Student: A tryptophan on a helix stands out in this site on the target, a Zn-ribbon domain-containing OB-fold protein from Alphaproteobacteria.

The target is: MPYLPTDMPFPDLSLDSEEFWRHCNEGRLMFQTCRCCGVVRHPPTPFCGGCQSEHYEWVEAPKTGRIFSYTVVYKESHKSVVGSLPYNIALVEFADFKDLRLVSNIIDMEPSGLHIGMEVILVWEAGPGGQQVPRFMAKRA

The starting minibinder is: GLEVEAVLEDDKVKVEVVVDDGKVVEVEVELDKEVEILVTDDDDDDDEAIYNVVRAQRHRGAIYVTVQLIYGNMIYFKNFRLPQ

Backbone model:
């Protein structure tokens, strides 16, 4: 069952974001990496903020990450989440991807189970149009 | 679902993020800086928890604004150049 209801809005598919979401549909979580200075960045942009290079490659993230920070939402923010409260919003970081954090949700987890530094593993959740969305679950063992 | 407007005023960029056709989140960010905001407001009926990252960057004589947020369970991001 999806962590939140399937009637939530679809992702916005701009040009740079379209490639990111296409990778997701192929089961790969990919981030832009500058070919000039090696900095990994997200969300997608046409240039590197550090060195201004427009040359990059997509690099796949590890399947395991850690919670960098999180918050728990107790108040209705969209009518479609009324039955899903409380839910969390988490920033996930990955080994060797310095200073990169992906915003997502930790599914199948009560708020009391969330901890900064907690290991999580990538899972895929289909949205209403079949678009794969990266979510995370607690890593067991 | 995500509409973003931004205006350069002095050396800051004022960004308005519009969600659900009427809810507005306003952020000010200095050029070449970013602001991370989690908006959880319990003093208003229209509140929503939004996790926002707003970045304003100069590139080749233009100013680019990047917005990343979660809205409900959807992850949105946009990057656009400010009008001249």

Tutor: That is the target's Trp21. Every structure and outcome here comes from prediction, with no measurement of binding. Mutations are always in the binder, and the partners they touch belong to the target.

Student: The first step changes tyrosine 64 to phenylalanine and isoleucine 75 to valine. These strand residues rest on Phe47 and on Trp21 and Val103, respectively.

Tutor: The modelled interface deteriorates, leaving no reliable pose. Losing a hydroxyl or shortening a hydrophobic side chain could each be responsible.

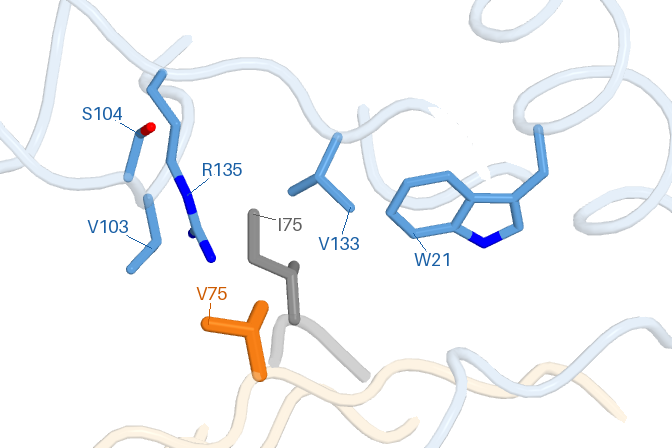
Isoleucine 75 to valine near Trp21 and Val103, with the old side chain gray, the new orange and target residues blue. Only one of the repeated predictions is pictured each time, with dashes for its possible hydrogen bonds; the text follows the consensus of the predictions, so the two can differ.

Student: Next come aspartate 41 to glutamine, in a loop without steady contact, and phenylalanine 77 to leucine. The ring sits against Ser17, Phe20, Trp21 and His42 through Pro44.

Tutor: This underperforms in silico and cannot be placed confidently. Either mutation, or their combination, might explain it.

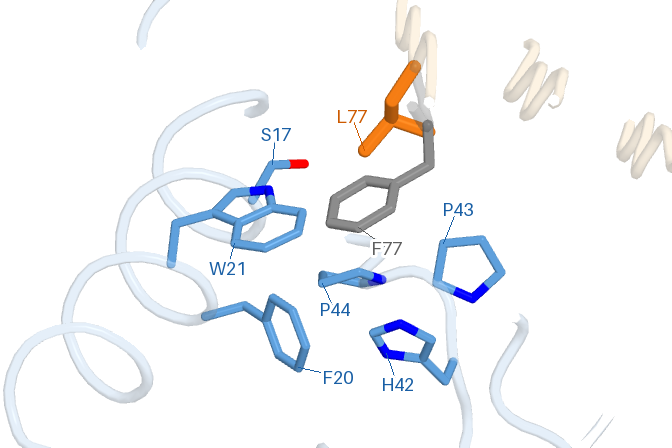
Phenylalanine 77 to leucine beside Phe20, Trp21 and Pro43.

Student: What about phenylalanine 77 to leucine with isoleucine 70 to methionine? That strand isoleucine touches Ile89 and Val103.

Tutor: The modelled interface improves, making this the best design so far. Met70 keeps those partners and reaches Ser104 and Asn105, plausibly through its longer, flexible chain. Leu77 retains Phe20, Trp21 and Pro43, so the ring is dispensable here, though neither mutation earns separate credit.

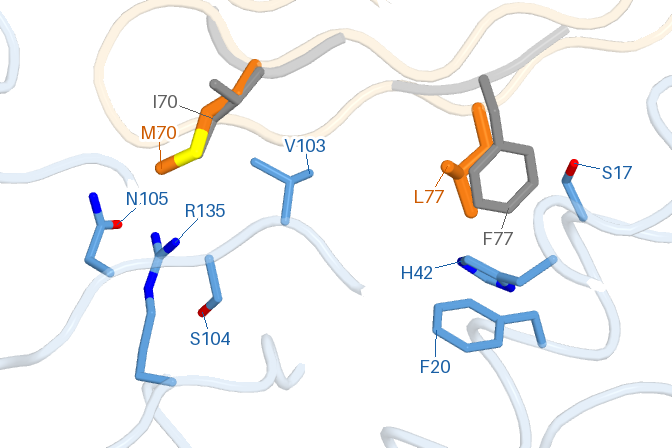
Phenylalanine 77 to leucine and isoleucine 70 to methionine, with Phe20, Val103, Ser104 and Asn105.

Student: On that design, asparagine 79 to tyrosine and phenylalanine 80 to methionine? The asparagine touches Thr45, while its strand neighbour has no steady partner.

Tutor: The pair underperforms in silico. Tyr79 adds Pro46, Met80 stays unengaged, and the binder's Thr66 loses Pro43. Other contacts also appear, so the cause is unclear.

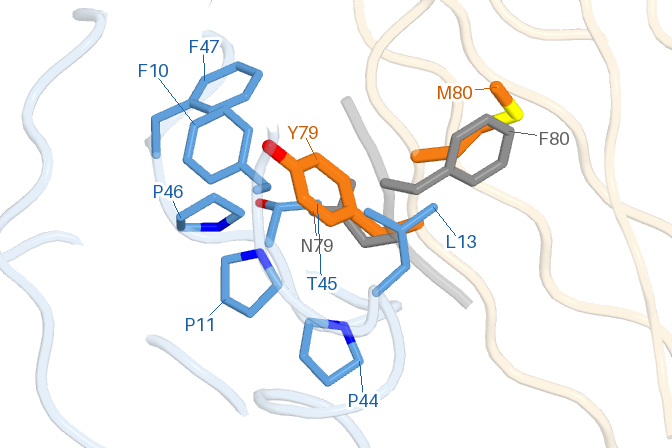
Asparagine 79 to tyrosine and phenylalanine 80 to methionine near Thr45 and Pro46.

Student: Then glutamate 5 to methionine, away from the interface, and arginine 60 to glutamate. The loop arginine forms a salt bridge with Glu54.

Tutor: Here the modelled interface deteriorates. Met5 finds no partner, and Glu60 puts a negative charge beside Glu54, probably replacing attraction with repulsion.

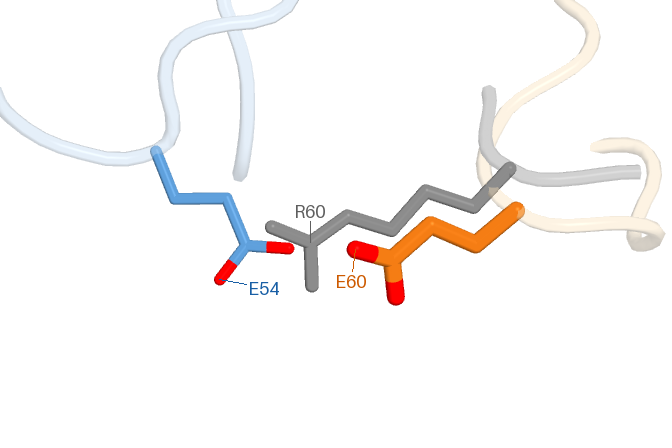
Arginine 60 to glutamate beside Glu54.

Student: And valine 7 to glutamate with arginine 55 to glutamine? The valine has no steady contact, and the arginine only grazes His42 and Pro43.

Tutor: They underperform in silico. Neither new residue engages, and the binder's Tyr51 loses Val103, although its Lys78 gains a salt bridge with Asp12. Charge replacing a hydrophobic strand residue might disturb the binder's fold.

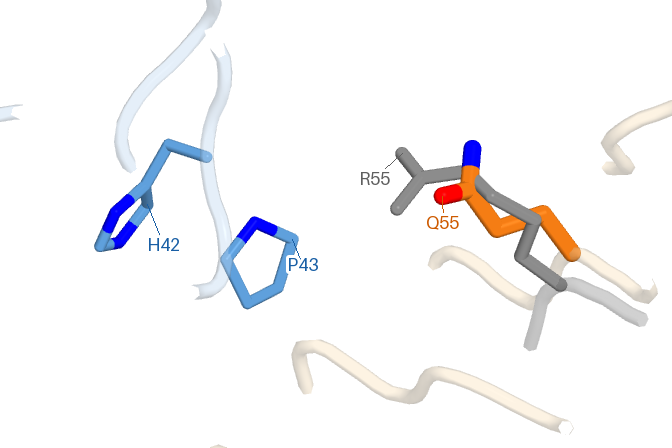
Arginine 55 to glutamine near His42 and Pro43.

Student: Consider glutamate 48 to glutamine, in a loop against Ser77, and arginine 81 to alanine, without a steady partner.

Tutor: The modelled interface is essentially unchanged, and the pair is not kept. Gln48 skims Ser77 and His78, while Ala81 is unengaged. Neither charge appears essential.

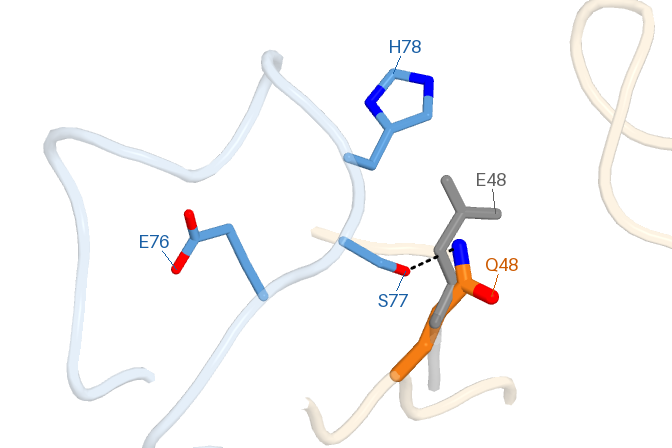
Glutamate 48 to glutamine near Ser77 and His78.

Student: How about glutamine 68 to arginine and proline 83 to arginine? The glutamine lies on a strand against Pro43 and Val103; the proline has no lasting contact.

Tutor: The modelled interface deteriorates sharply, with no trustworthy pose. A long, charged side chain may fit poorly between those nonpolar partners, but the other arginine could contribute.

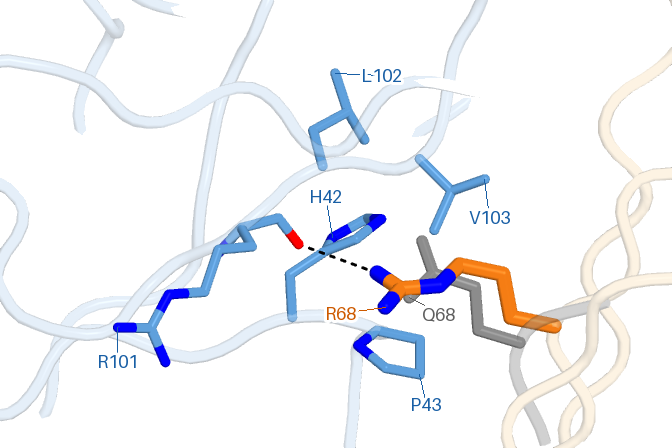
Glutamine 68 to arginine among Pro43, Arg101 and Val103.

Student: Now histidine 59 to leucine and tyrosine 64 to glutamine. Both strand residues touch Phe47, and the histidine hydrogen-bonds to Gln52 and Glu54.

Tutor: This outperforms in silico by a wide margin and becomes the best design so far. The pose shifts: Leu59 rests on Gln52, while Gln64 meets Thr45 and hydrogen-bonds to the backbone of Phe47. The binder's Val53 gains Leu91 and its Glu34 pairs with Arg101, though its Arg60 loses Glu54. Shedding both rings may let the binder settle better against this loop.

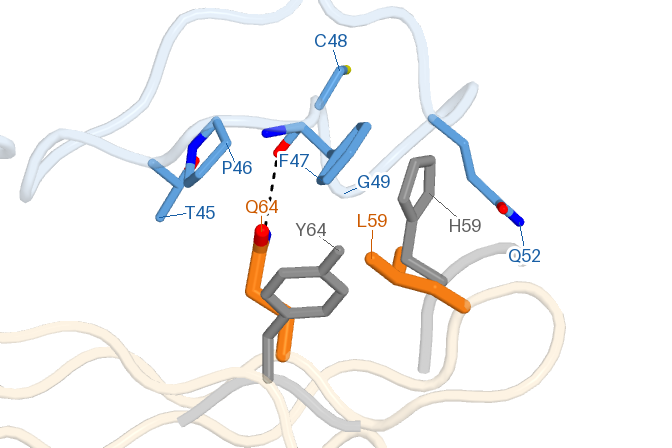
Histidine 59 to leucine and tyrosine 64 to glutamine near Thr45, Phe47 and Gln52, with the old binder laid onto the new pose.

Student: From there, valine 53 to phenylalanine and leucine 59 to threonine? They share a strand and touch Leu91 and Gln52, respectively.

Tutor: The modelled interface improves, and both are carried forward. Phe53 spans Leu91 and Arg101, whose flat charged group can suit an aromatic ring. Thr59 adds Gly49, and the binder's Gln57 hydrogen-bonds to that glycine's backbone. These gains apparently outweigh losses that include the binder's Glu34 salt bridge and Gln64 hydrogen bond.

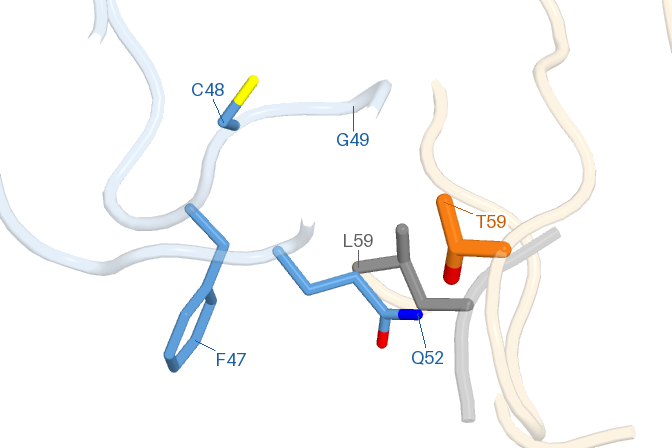
Leucine 59 to threonine beside Gly49 and Gln52.

Student: Suppose we take phenylalanine 53 to valine, from its place on Leu91 and Arg101, with threonine 40 to glutamate, where the strand just brushes Lys75.

Tutor: That underperforms in silico. Val53 touches Leu91 and Val103, Glu40 skims Val73 and Tyr74, and the binder's Gln57 loses Gly49. This supports a role for the ring, although Glu40 confounds the comparison.

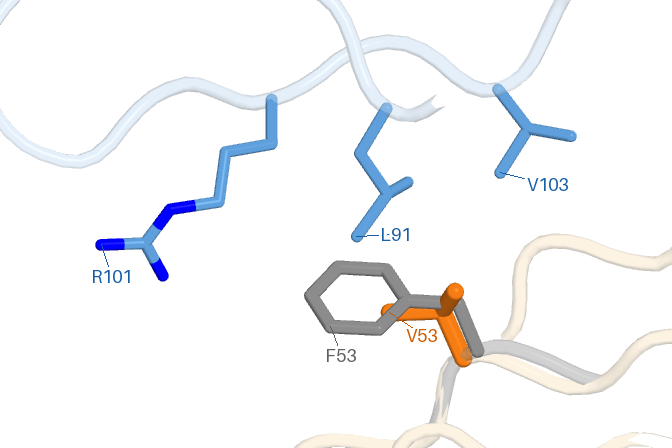
Phenylalanine 53 to valine with Leu91, Arg101 and Val103.

Student: What of valine 18 to glutamate and valine 67 to leucine? The former has no steady partner, and the latter hardly reaches Pro43.

Tutor: In silico it is a draw, so neither is kept. Glu18 stays unengaged and Leu67 remains marginal, suggesting these strand positions contribute little directly.

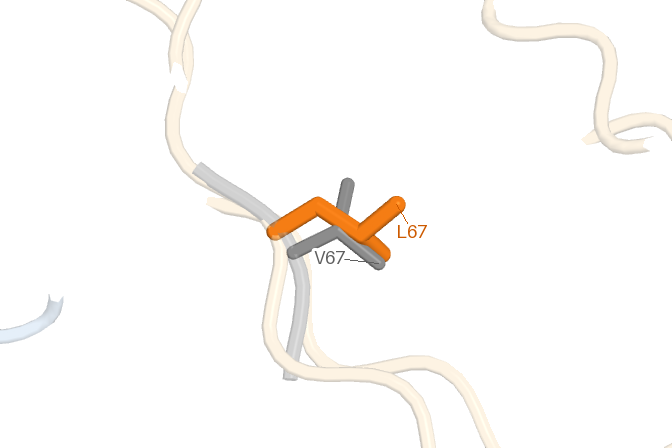
Valine 67 to leucine, with no target residue close enough to draw.

Student: Next, glycine 72 to proline and methionine 74 to glycine. The loop glycine grazes His78, Ser80 and Val81, and the methionine lies on Pro128.

Tutor: The modelled interface deteriorates severely, and no dependable pose emerges. Proline restricts the backbone, while glycine removes a packing side chain and loosens a strand; either could upset this turn.

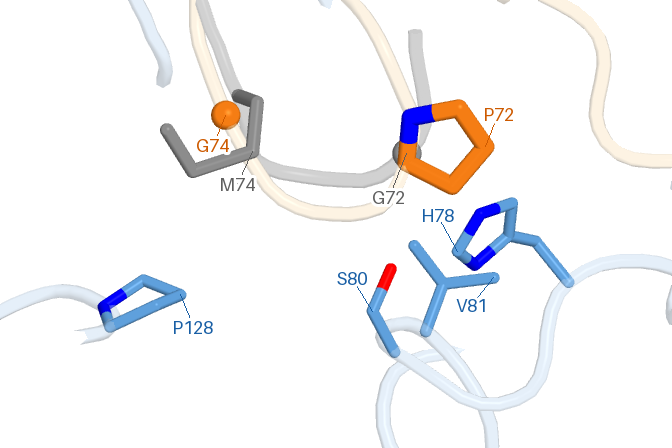
Glycine 72 to proline and methionine 74 to glycine near His78, Val81 and Pro128, with the variant laid onto the earlier pose.

Student: And arginine 55 to histidine with lysine 78 to tyrosine? The arginine now hydrogen-bonds to the backbone of Asp99, close to the like-charged Arg101. The lysine brushes Pro43.

Tutor: The modelled interface holds level, and the pair is dropped. His55 has no steady contact and Tyr78 remains peripheral. Relief from repulsion may offset the lost hydrogen bond.

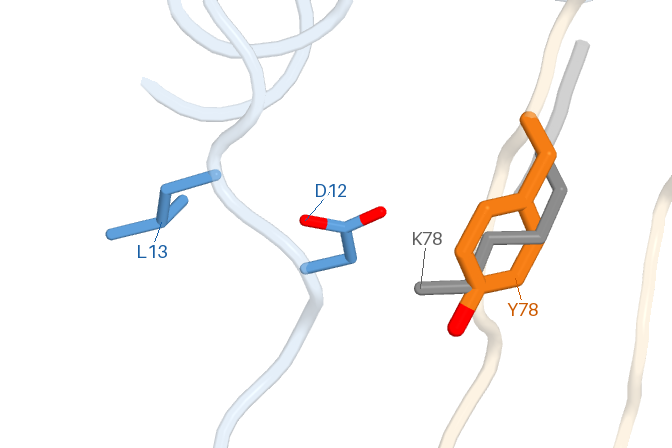
Lysine 78 to tyrosine near Asp12 and Leu13.

Student: Then arginine 60 to valine and asparagine 73 to tyrosine? These loop residues make backbone hydrogen bonds to Gln52 and Arg135, respectively.

Tutor: They underperform badly in silico, without a convincing pose. Backbone bonds can survive a side-chain swap, so altered loop shape or crowding is a plausible cause.

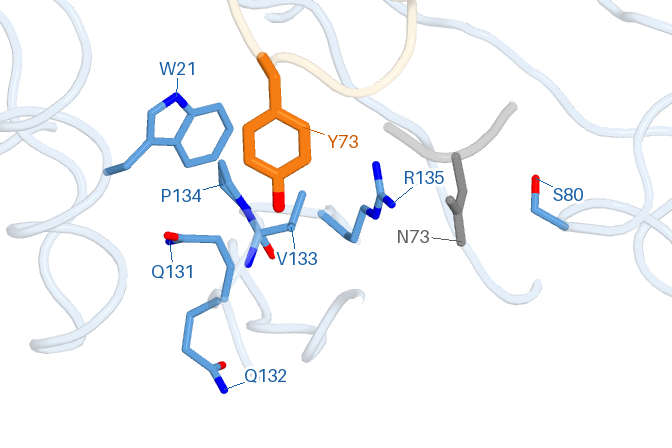
Asparagine 73 to tyrosine near Val133 and Arg135, with the variant laid onto the earlier pose.

Student: What about asparagine 73 to leucine, at that Arg135 contact, and asparagine 79 to tryptophan? The latter asparagine now hydrogen-bonds to Asp16 and the backbone of Pro44, and touches Thr45.

Tutor: A steep deterioration of the modelled interface follows, and placement is uncertain. Asparagine adopts turn geometries that leucine disfavors, and tryptophan cannot readily copy its compact hydrogen bonding. Both positions may prefer small polar residues, though neither is tested alone.

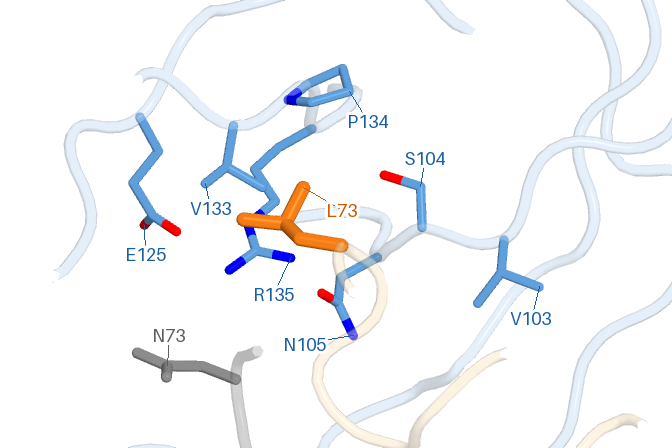
Asparagine 73 to leucine near Asn105 and Arg135, with the variant laid onto the earlier pose.

Student: Now aspartate 47 to glutamate, in a loop skimming Lys75, Ser77 and His78, and tyrosine 51 to phenylalanine, on a strand against Thr71, Ile89 and Val103.

Tutor: The two designs perform alike in silico, so the earlier one stays. Phe51 keeps those partners and adds Leu91, Glu47 grazes Glu76, and the binder's Asn79 loses its bond to Asp16. The ring seems to matter more than its hydroxyl.

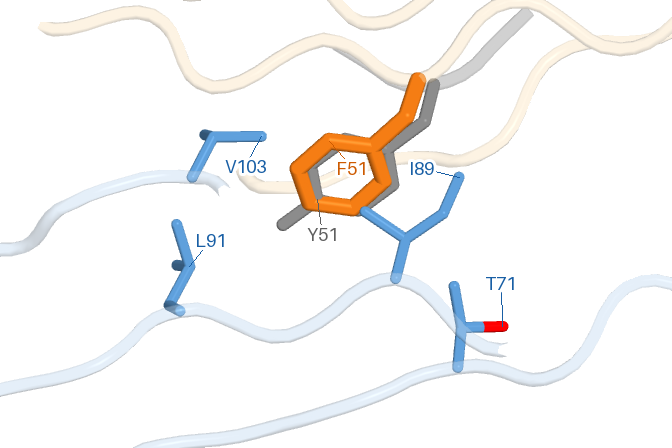
Tyrosine 51 to phenylalanine with Thr71, Ile89, Leu91 and Val103.

Student: And arginine 60 to lysine with glycine 72 to phenylalanine? The arginine has its backbone bond to Gln52, and the glycine lightly touches His78, Ser80 and Val81.

Tutor: The modelled interface deteriorates greatly. Lys60 hardly meets Gln52, while Phe72 presses against Met8, Ser77, His78 and Val81. The pose shifts, separating the binder's Phe53 from Leu91 and its Tyr51 from Thr71. The added ring may wedge the binder out of position.

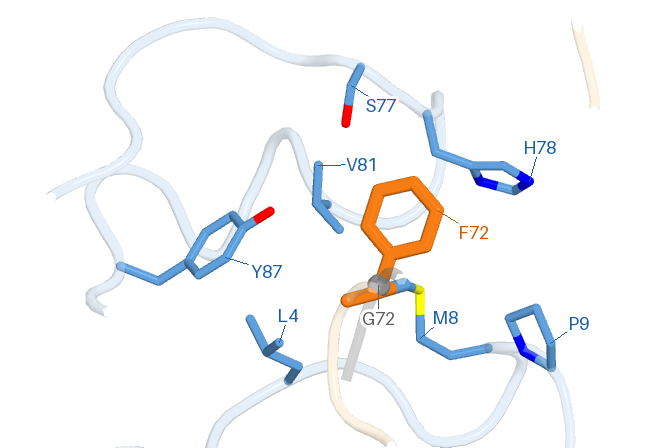
Glycine 72 to phenylalanine among Met8, Ser77, His78 and Val81.

Student: Which design comes out best overall?

Tutor: The one from the tenth step, carrying Phe53, Thr59, Gln64, Met70 and Leu77. It far outperforms the start in silico, with a confidently predicted interface.

Its sequence is: GLEVEAVLEDDKVKVEVVVDDGKVVEVEVELDKEVEILVTDDDDDDDEAIYNFVRAQRTRGAIQVTVQLMYGNMIYLKNFRLPQ

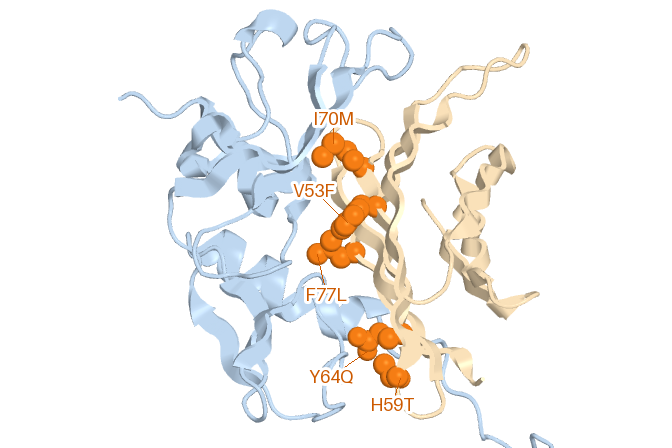
The final complex, with the target pale blue, the binder pale orange and side chains that differ from the start as orange spheres.

Student: So what does this target want from a binder?

Tutor: The predictions favor hydrophobic strand residues: aromatic rings at binder positions 51 and 53 and methionine at 70 over the target's Ile89, Leu91 and Val103, with Ile75 and Leu77 against its Trp21. Along the target's loop from Pro43 to Gln52, they favor modest polar side chains: the binder's Gln57, Thr59, Gln64, Gln68 and Asn79. They also favor keeping the binder's Arg60 and its Gly72, Asn73 and Met74 turn region.

With the caution that mutations come in pairs, the predictions argue against negative charge at binder position 60, arginine at 68, proline or bulk at 72, and large hydrophobic replacements at 73 and 79.